# Redesigning a minibinder against ribosomal protein uS15m

The target was small ribosomal subunit protein uS15m, from Boreoeutheria.

Target sequence: MQAWALPSSLPSSHPLWFVVSVVSLTVKIRSLEEHMQKHQKDKAQKRHLLMSTAKRKKMLKNLRKINYDVFEKICKELGIEYTITPLYCRKAHRRLLIKKALCLRVFQEKQKLKKQKKALKAAAAAAQKQEKQGIPESPSKT

Starting minibinder: SEEDEEMIEEFAEMLRAGGMSADDALIPALIILAKMQNPSVLERLVDIARDYFSEDEVEMIEEPLEEVAAEIRAHQ

The two are predicted to dock like this:
């Protein structure tokens, strides 16, 4: 198998491609961290550090799926802490909550209009037939 | 240093024991190079690999190691 001939075309799912990428990014990240300890105000290098760390995490995520044994060995040997990205991130959770609240509000408005329409029909019918519905309606939902 | 030489010797012992493909040998070689952060280690690891693998296999190993070594050089 020619895993190294065209790493971008075939081995993008191959564990060696991800291993090489993780190792290279680790060297870069260690250099950037050392720089940031001495130059805490260097925002350009901090951005590079954050981007490289995120890219390494992406590669580690894929490596973990493909070959867990290699993933674990690399993390142990290089001292990399891998944190699992939560399934429900704050942005996605907030959008879900907003959507749910909107749907609930639309449902409540529809029920309110239905109740008003029903009350108008009952009032019109009672005016024609001498009797009003004086019985309080129970909640539409129990 | 003494730890550096121990890691390189461990790599040589690993290959001498046999039963490793070139793909399998690449992983410990990458780890050693990254831990030592010394680009000259690349030449030593490749020299060791030449004793156990074909020239095509050695070239397969050397290319990714050179990529990591270049990253180390860029930050020295």
């Amino acid at each position: 198998m020619q895993a190294w001939a065209l790493p971008s075309s075939l081995p993008s799912s191959h564990p060696l491609w991800f291993v090489v990428s993780v190792v290279s990014l680790t060297v870069k990240i260690r250099s950037l961290e050392e720089h940031m300890q001495k130059h805490q105000k260097d925002k350009a290098q901090k951005r590079h550090l954050l981007m490289s760390t995120a890219k390494r995490k992406k590669m580690l995520k894929n490596l973990r799926k493909i070959n867990y044994d290699v993933f674990e060995k690399i993390c142990k040997e290089l001292g990399i802490e891998y944190t699992i990205t939560p399934l429900y991130c704050r942005k996605a959770h907030r959008r879900l909550l907003i959507k749910k609240a909107l749907c609930l509000r639309v449902f409540q408005e529809k029920q309110k209009l239905k109740k008003q329409k029903k009350a108008l029909k009952a009032a019109a019918a009672a005016a024609q037939k001498q009797e009003k519905q004086g019985i309080p309606e129970s909640p539409s939902k129990t | 240093s003494e730890e550096d030489e121990e890691m390189i010797e461990e790599f040589a012992e690993m290959l001498r024991a046999g039963g490793m493909s070139a793909d399998d040998a690449l992983i410990p070689a990458l780890i050693i190079l990254a831990k030592m952060q010394n680009p000259s280690v690349l030449e030593r690891l490749v020299d060791i690999a030449r004793d156990y693998f074909s020239e095509d296999e050695v070239e397969m190993i050397e290319e990714p190691l050179e990529e990591v070594a270049a990253e180390i050089r860029a930050h020295q």

Every structure and binding outcome described here was predicted by computer, and none was measured.

## Ile27 to Leu, Pro64 to Tyr, Glu71 to Leu

The first variant made three changes to the starting design, our initial incumbent. In binder helix 2, Ile27 lay against target Leu16 and Val70. In helix 4, Pro64 met target Val20, and Glu71 met target Val27 and Lys28.

Predicted binding fell far below the incumbent's. No reliable complex emerged, so I can't show you new contacts or single out a culprit.

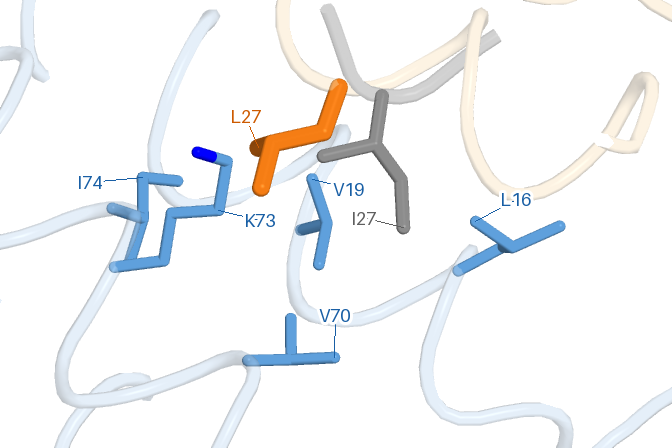
Binder Ile27 to Leu near target Leu16, Val70 and Ile74, with the old side chain gray, the new one orange and target residues blue. Here and below, any dashes link polar atoms that lie close in one sampled model; the text follows the consensus of the predictions, so the two can differ.

## Ile72 to Ser

Next came Ile72, in binder helix 4, which rested on target Val27. Replacing it with serine was predicted to harm binding.

Ser72 only grazed the valine. A hydrogen bond appeared between the backbone of binder Ala34 and target Arg30, but apparently did not compensate. A small polar group is probably a poor cover for a greasy side chain.

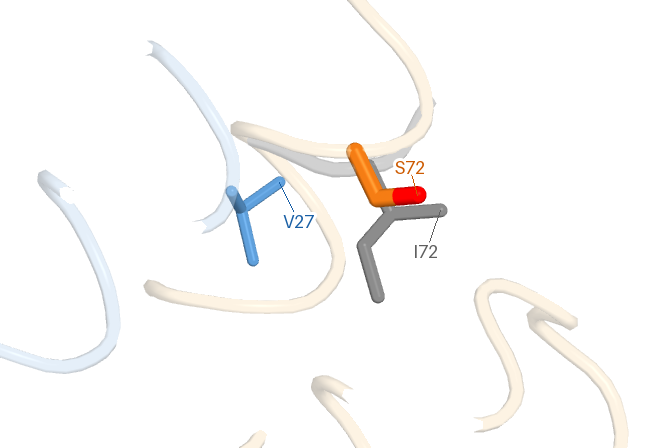
Binder Ile72 to Ser beside target Val27.

## Leu42 to Ala

Leu42, in binder helix 3, had no lasting contact with the target. With alanine there, the design was predicted to be on par with the incumbent, which stayed.

Ala42 made no steady contact either, so presumably the interface had little to lose.

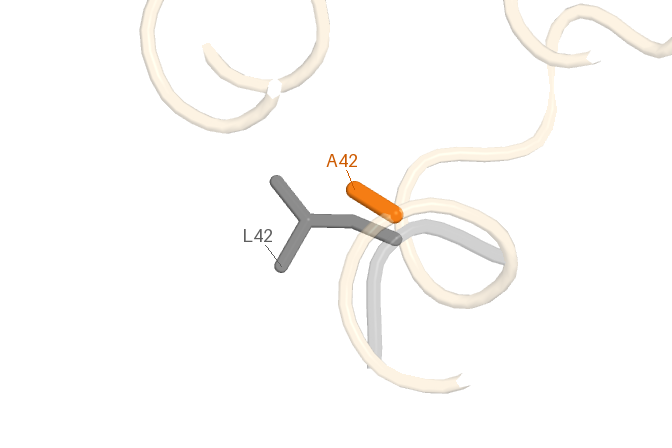
Binder Leu42 to Ala, with no target residue close enough to draw.

## Glu71 to Val

Here binder Glu71, lying across target Val27 and Lys28, was changed on its own. Valine left predicted binding about where it was, and was not kept.

Val71 touched the same residues, although binder Leu30 lost its contact with target Val23. You might have expected an acid beside a lysine to matter, but the glutamate's contribution seems to have been packing, which valine could also supply.

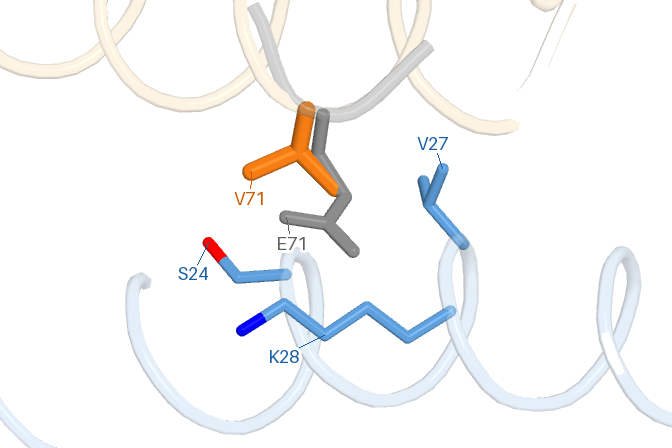
Binder Glu71 to Val near target Ser24, Val27 and Lys28.

## Leu26 to Tyr, Met60 to Ala, Val68 to Ile

Binder Leu26, in helix 2, touched target Leu16. In helix 4, Met60 touched target Trp4 and Val68 touched target Val23. With all three changed, the modelled interaction was greatly weakened.

The variant found no convincing placement on the target. Resizing several hydrophobic side chains may have spoiled the fit, but their effects cannot be separated.

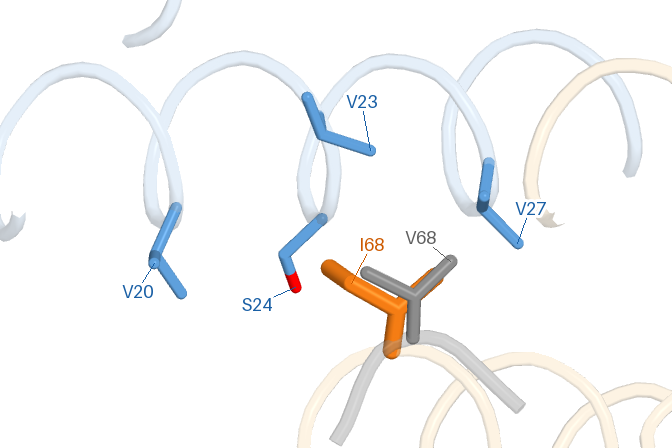
Binder Val68 to Ile near target Val20, Val23, Ser24 and Val27.

## Asp23 to Tyr, Leu26 to Asn, Leu30 to Met

These changes ran along binder helix 2, where Asp23 and Leu26 leaned on target Leu16, and Leu30 on target Val20 and Val23. In silico, the combination looked like a downgrade.

Yet look at what it gained. Tyr23 packed against target His14 and Leu16 and hydrogen-bonded to their backbone, Met30 added target Val19, and binder Glu67 settled onto target Val20. Asn26 still touched target Leu16, but binder Ile27 no longer did. Perhaps that loss, or a polar amide beside the leucine, outweighed the gains.

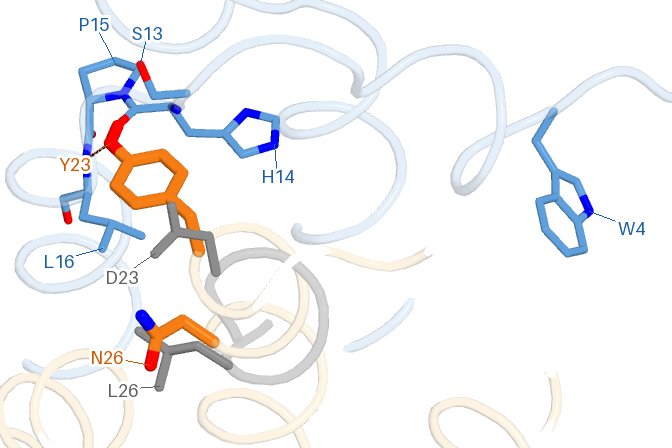
Binder Asp23 to Tyr and Leu26 to Asn near target His14, Pro15 and Leu16.

## Leu26 to Trp

Now binder Leu26, the neighbor of target Leu16, became tryptophan with nothing else altered. Predicted binding went down relative to the incumbent.

The large ring reached target Leu16, Val19 and Val20, while binder Glu67 and Glu71 picked up target Val20 and Ser24, respectively. But binder Asp23 and Ile27 both came off target Leu16. My reading is that the extra bulk displaced useful packing.

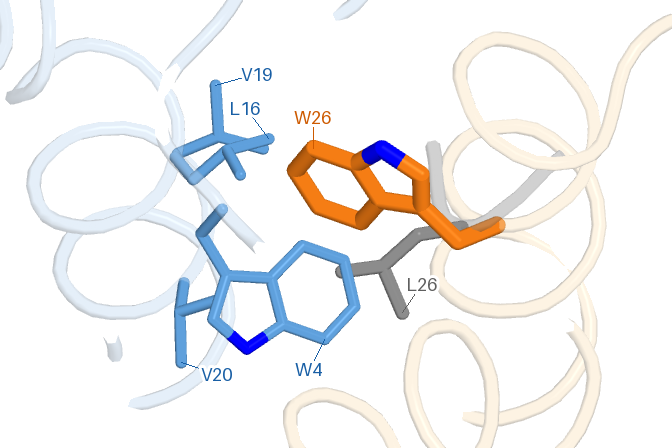
Binder Leu26 to Trp near target Trp4, Leu16, Val19 and Val20.

## Asp23 to Trp, Leu26 to Trp, Met60 to Leu

This variant put tryptophans at binder Asp23 and Leu26, both contacts of target Leu16, and leucine at Met60, a contact of target Trp4. For predicted binding, the set was severely harmful.

No trustworthy pose was obtained. Trp26 had already been unfavorable alone, and another big ring a turn away may have added crowding, though Leu60 could also have contributed.

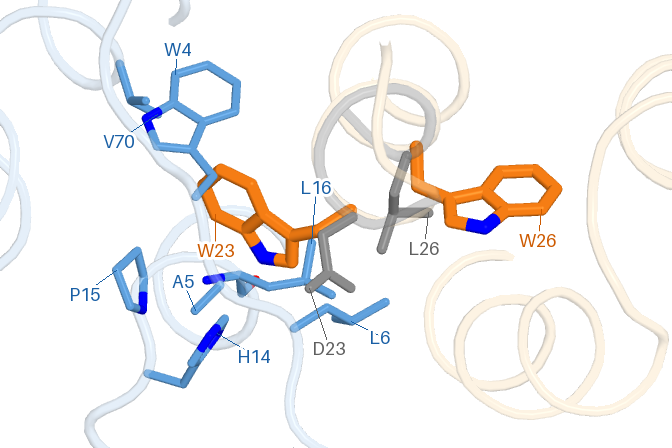
Binder Asp23 to Trp and Leu26 to Trp near target Trp4, His14, Leu16 and Val70.

## Glu63 to Ile

Glu63, in binder helix 4, had no consistent partner on the target. The isoleucine variant was expected to bind about as well as the incumbent, which remained in place.

Ile63 did reach target Ser8, in a loop. A small polar residue probably offers an isoleucine little surface worth burying.

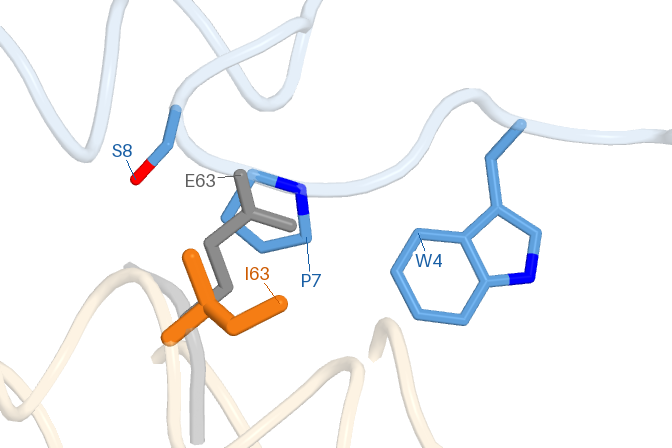
Binder Glu63 to Ile near target Trp4, Pro7 and Ser8.

## Ile72 to Ala

We return to binder Ile72 and its contact with target Val27. This time it became alanine, which weakened predicted binding.

Like serine, alanine hardly reached the valine, and the hydrogen bond from the binder's Ala34 backbone to target Arg30 appeared again. Because polar and nonpolar replacements both suffered, the likely common cause was lost hydrophobic bulk.

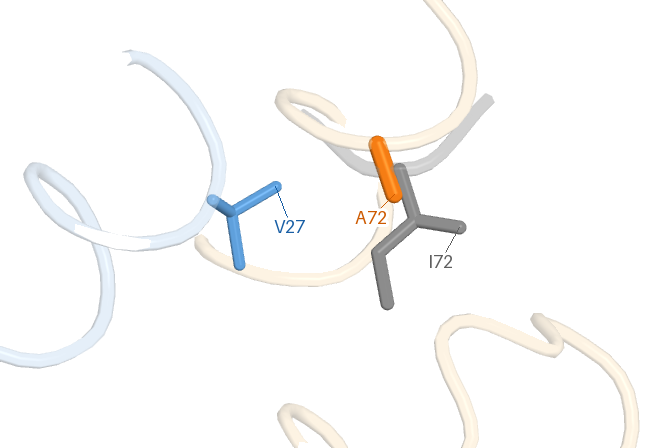
Binder Ile72 to Ala beside target Val27, with the old binder laid onto the new pose.

## Ile31 to Leu, Lys35 to Tyr, Glu67 to Ile

In binder helix 2, Ile31 sat against target Ile74 and Glu77, and Lys35 formed a salt bridge with that same glutamate. Glu67, in helix 4, just brushed target Val20. With these three replaced, the computed interaction was much weaker.

No dependable arrangement of the chains was found. Tyrosine cannot supply the lysine's positive charge, which is one plausible cost, but that change was not tested alone.

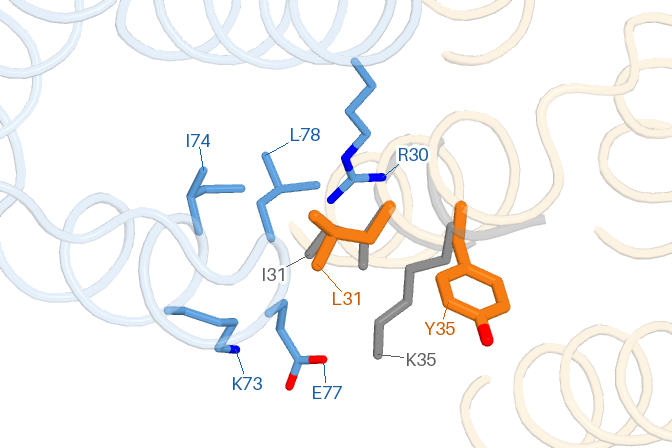
Binder Ile31 to Leu and Lys35 to Tyr near target Ile74, Glu77 and Leu78.

## Leu26 to Gly

Here the side chain of binder Leu26, which lay on target Leu16, was removed altogether. The calculation made this look like a step down.

Gly26 scarcely touched that leucine, binder Asp23 lost it, and binder Leu30 lost target Val23. Glycine can also loosen a helix. With tryptophan unfavorable too, I infer that a medium-sized hydrophobic residue suited this position.

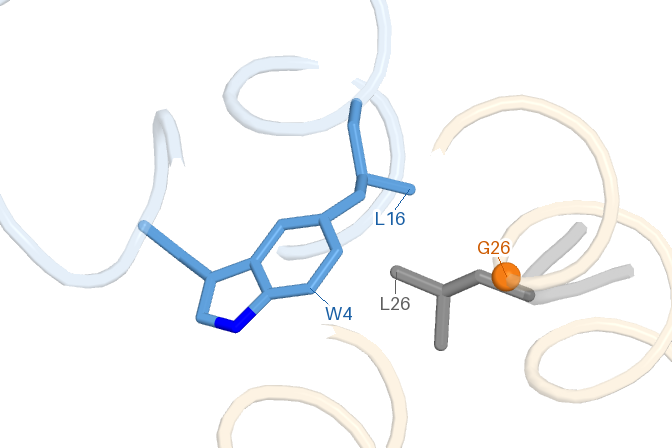
Binder Leu26 to Gly near target Trp4 and Leu16.

## Pro28 to Asn

Pro28 sat within binder helix 2, without a steady target contact. With asparagine there, predicted binding went up, and this variant became the incumbent.

Asn28 formed a hydrogen bond with target Lys73, a natural pairing of an amide oxygen with a positively charged donor. Removing proline also restores a backbone NH and may have regularized the helix. Either effect, or both, could explain the gain.

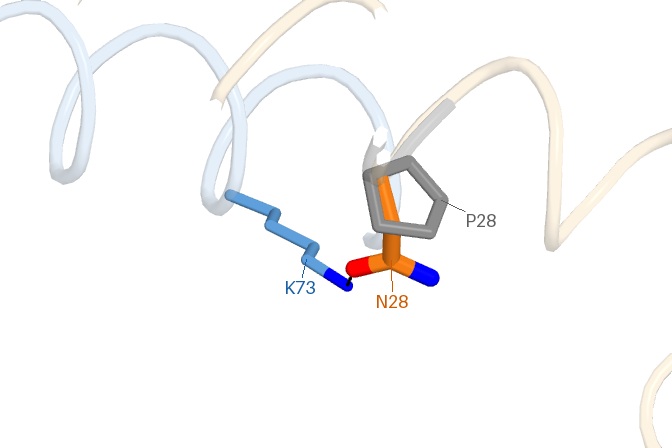
Binder Pro28 to Asn beside target Lys73.

## Ile31 to Glu, Gln37 to Glu, Pro64 to Met

In the new incumbent, binder Ile31 nestled against target Lys73, Ile74 and Glu77. Gln37, in a binder loop, skimmed target Val27 and Arg30, and binder Pro64 touched target Pro7 and Val20. Changing all three was predicted to be very harmful to binding.

The model offered no credible pose. An acid at binder position 31 would face a hydrophobic isoleucine and a like-charged glutamate, so it is a reasonable suspect, though an unproven one.

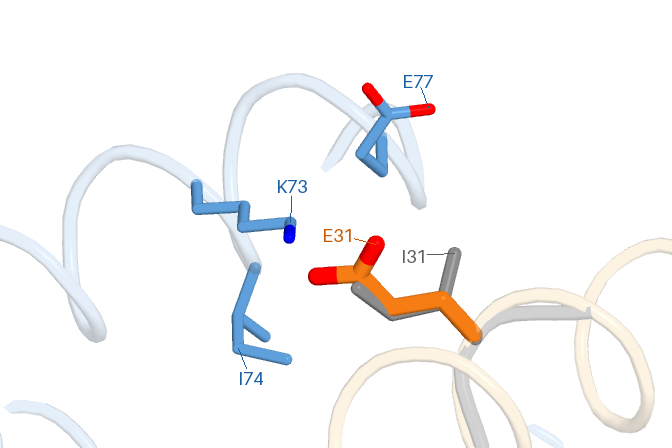
Binder Ile31 to Glu near target Lys73, Ile74 and Glu77, with the variant laid onto the earlier design's pose.

## Met36 to Ser, Pro64 to Gly, Glu67 to Ala

Met36, in binder helix 2, had no persistent target contact. In helix 4, Pro64 rested on target Pro7 and Val20, which Glu67 touched only lightly. With all three made smaller, the design was predicted to be a better binder, and it took over as incumbent, retaining Asn28.

Ser36 stayed clear of the target, Gly64 grazed target Val20, and Ala67 grazed target Val20 and Ser24. Those slight contacts don't explain the improvement. Less bulk, or the loss of another helical proline, may have let helix 4 settle better, but no single change can take the credit.

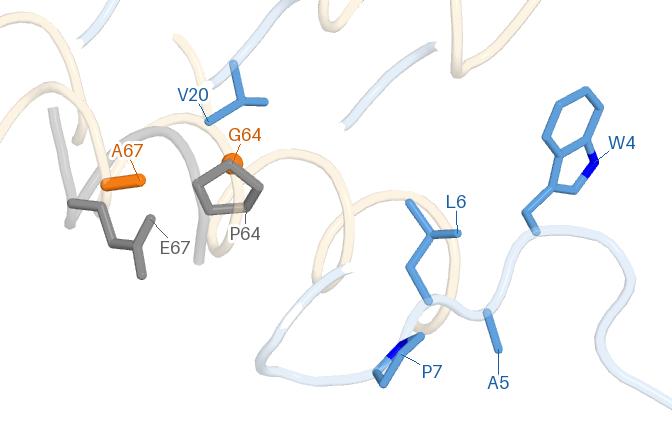
Binder Pro64 to Gly and Glu67 to Ala near target Trp4, Pro7 and Val20.

## Gln37 to Gly

Binder Gln37, in its loop, made only glancing contact with target Val27 and Arg30. Glycine left predicted binding essentially as it was, and the incumbent stood.

Gly37 had no steady contact, which suggests that the glutamine's light touch had been worth little.

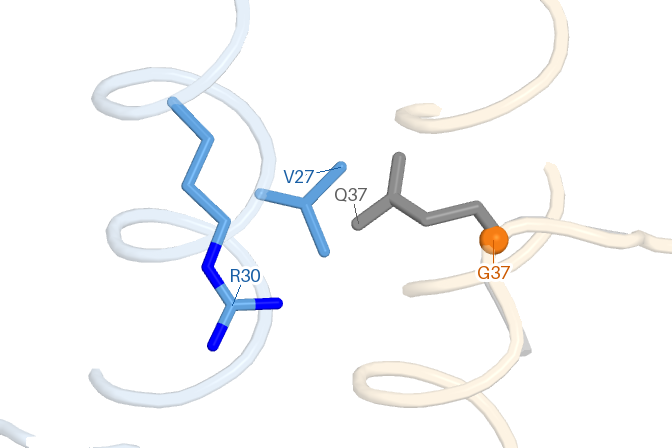
Binder Gln37 to Gly near target Val27 and Arg30.

## Asp23 to Tyr, Leu26 to Tyr, Ala34 to Leu

This variant enlarged three residues of binder helix 2. Asp23 lay on target Leu16, which Leu26 now only brushed, and Ala34 just reached target Val23, Val27 and Leu78. The predicted interaction was weakened by a large margin.

The new side chains found plenty to touch on the target: Tyr23 met Pro15, Leu16 and Val70; Tyr26 met Leu16 and Val20; and Leu34 met Val23, Thr26, Val27 and Leu78. Binder Ile27, Ile31 and His75 also gained contacts. However, binder Ile31 lost target Lys73, binder Lys35 lost its packing on target Glu77, and binder Val68 lost target Ser24. The added bulk may have shifted the helices out of a better fit.

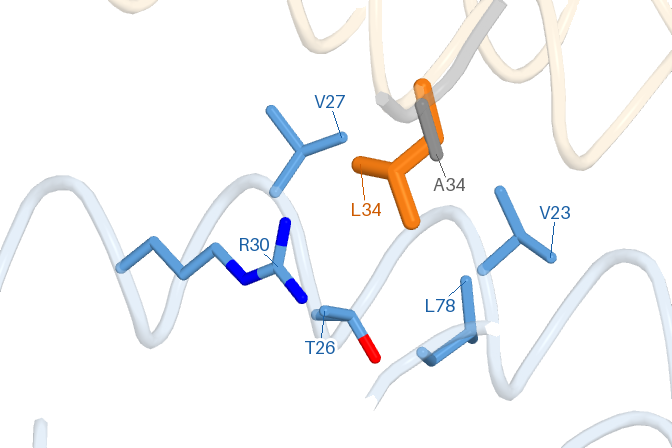
Binder Ala34 to Leu near target Val23, Thr26, Val27 and Leu78.

## What this target wants from a binder

The best design carried Pro28 to Asn, Met36 to Ser, Pro64 to Gly and Glu67 to Ala. It was predicted to bind far better than the start, with a confidently modelled interface.

Final sequence: SEEDEEMIEEFAEMLRAGGMSADDALINALIILAKSQNPSVLERLVDIARDYFSEDEVEMIEEGLEAVAAEIRAHQ

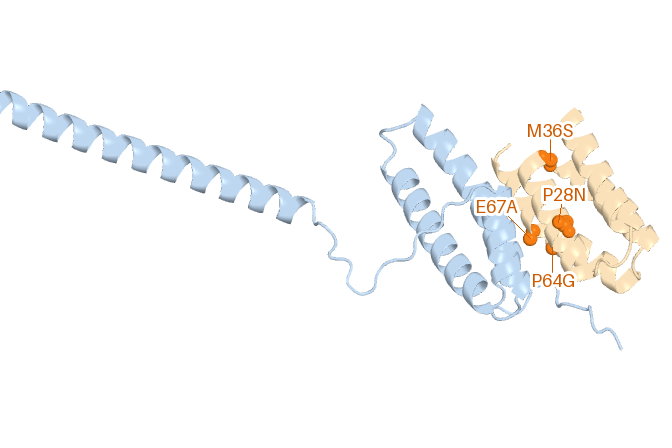
The whole final complex, with the target pale blue, the binder pale orange and side chains that differ from the start as orange spheres.

So what should you take away? The predictions favored medium-sized hydrophobic side chains, presented by binder helices 2 and 4 to the target's helical surface. Binder Ile27 covered target Leu16 and Val70, Leu30 covered target Val20 and Val23, and Ile31 covered target Lys73, Ile74 and Glu77. From helix 4, Met60 met target Leu16, Val68 met target Val23 and Ser24, and Ile72 met target Val27. Single changes supported keeping Ile72 and Leu26 in particular, even though the latter ended with only a light contact.

Around that core, the predictions favored matched polar partners: binder Asn28 with target Lys73 and, though it was never tested alone, binder Lys35 with target Glu77. Binder Glu63 ended up packed against target Pro7 and hydrogen-bonded to target Ser8, although isoleucine had done as well in the starting design. Binder Asp23 and His75 added packing on target Leu16 and Ser31, respectively. Small residues at binder positions 36, 64 and 67 were favored as a group, while positions 37, 42 and 71 tolerated their single changes.

Finally, the predictions argued against shrinking binder Ile72, stripping Leu26, or loading positions 23 and 26 with aromatic rings. Every variant with such a ring fared worse, even when it reached more of the target.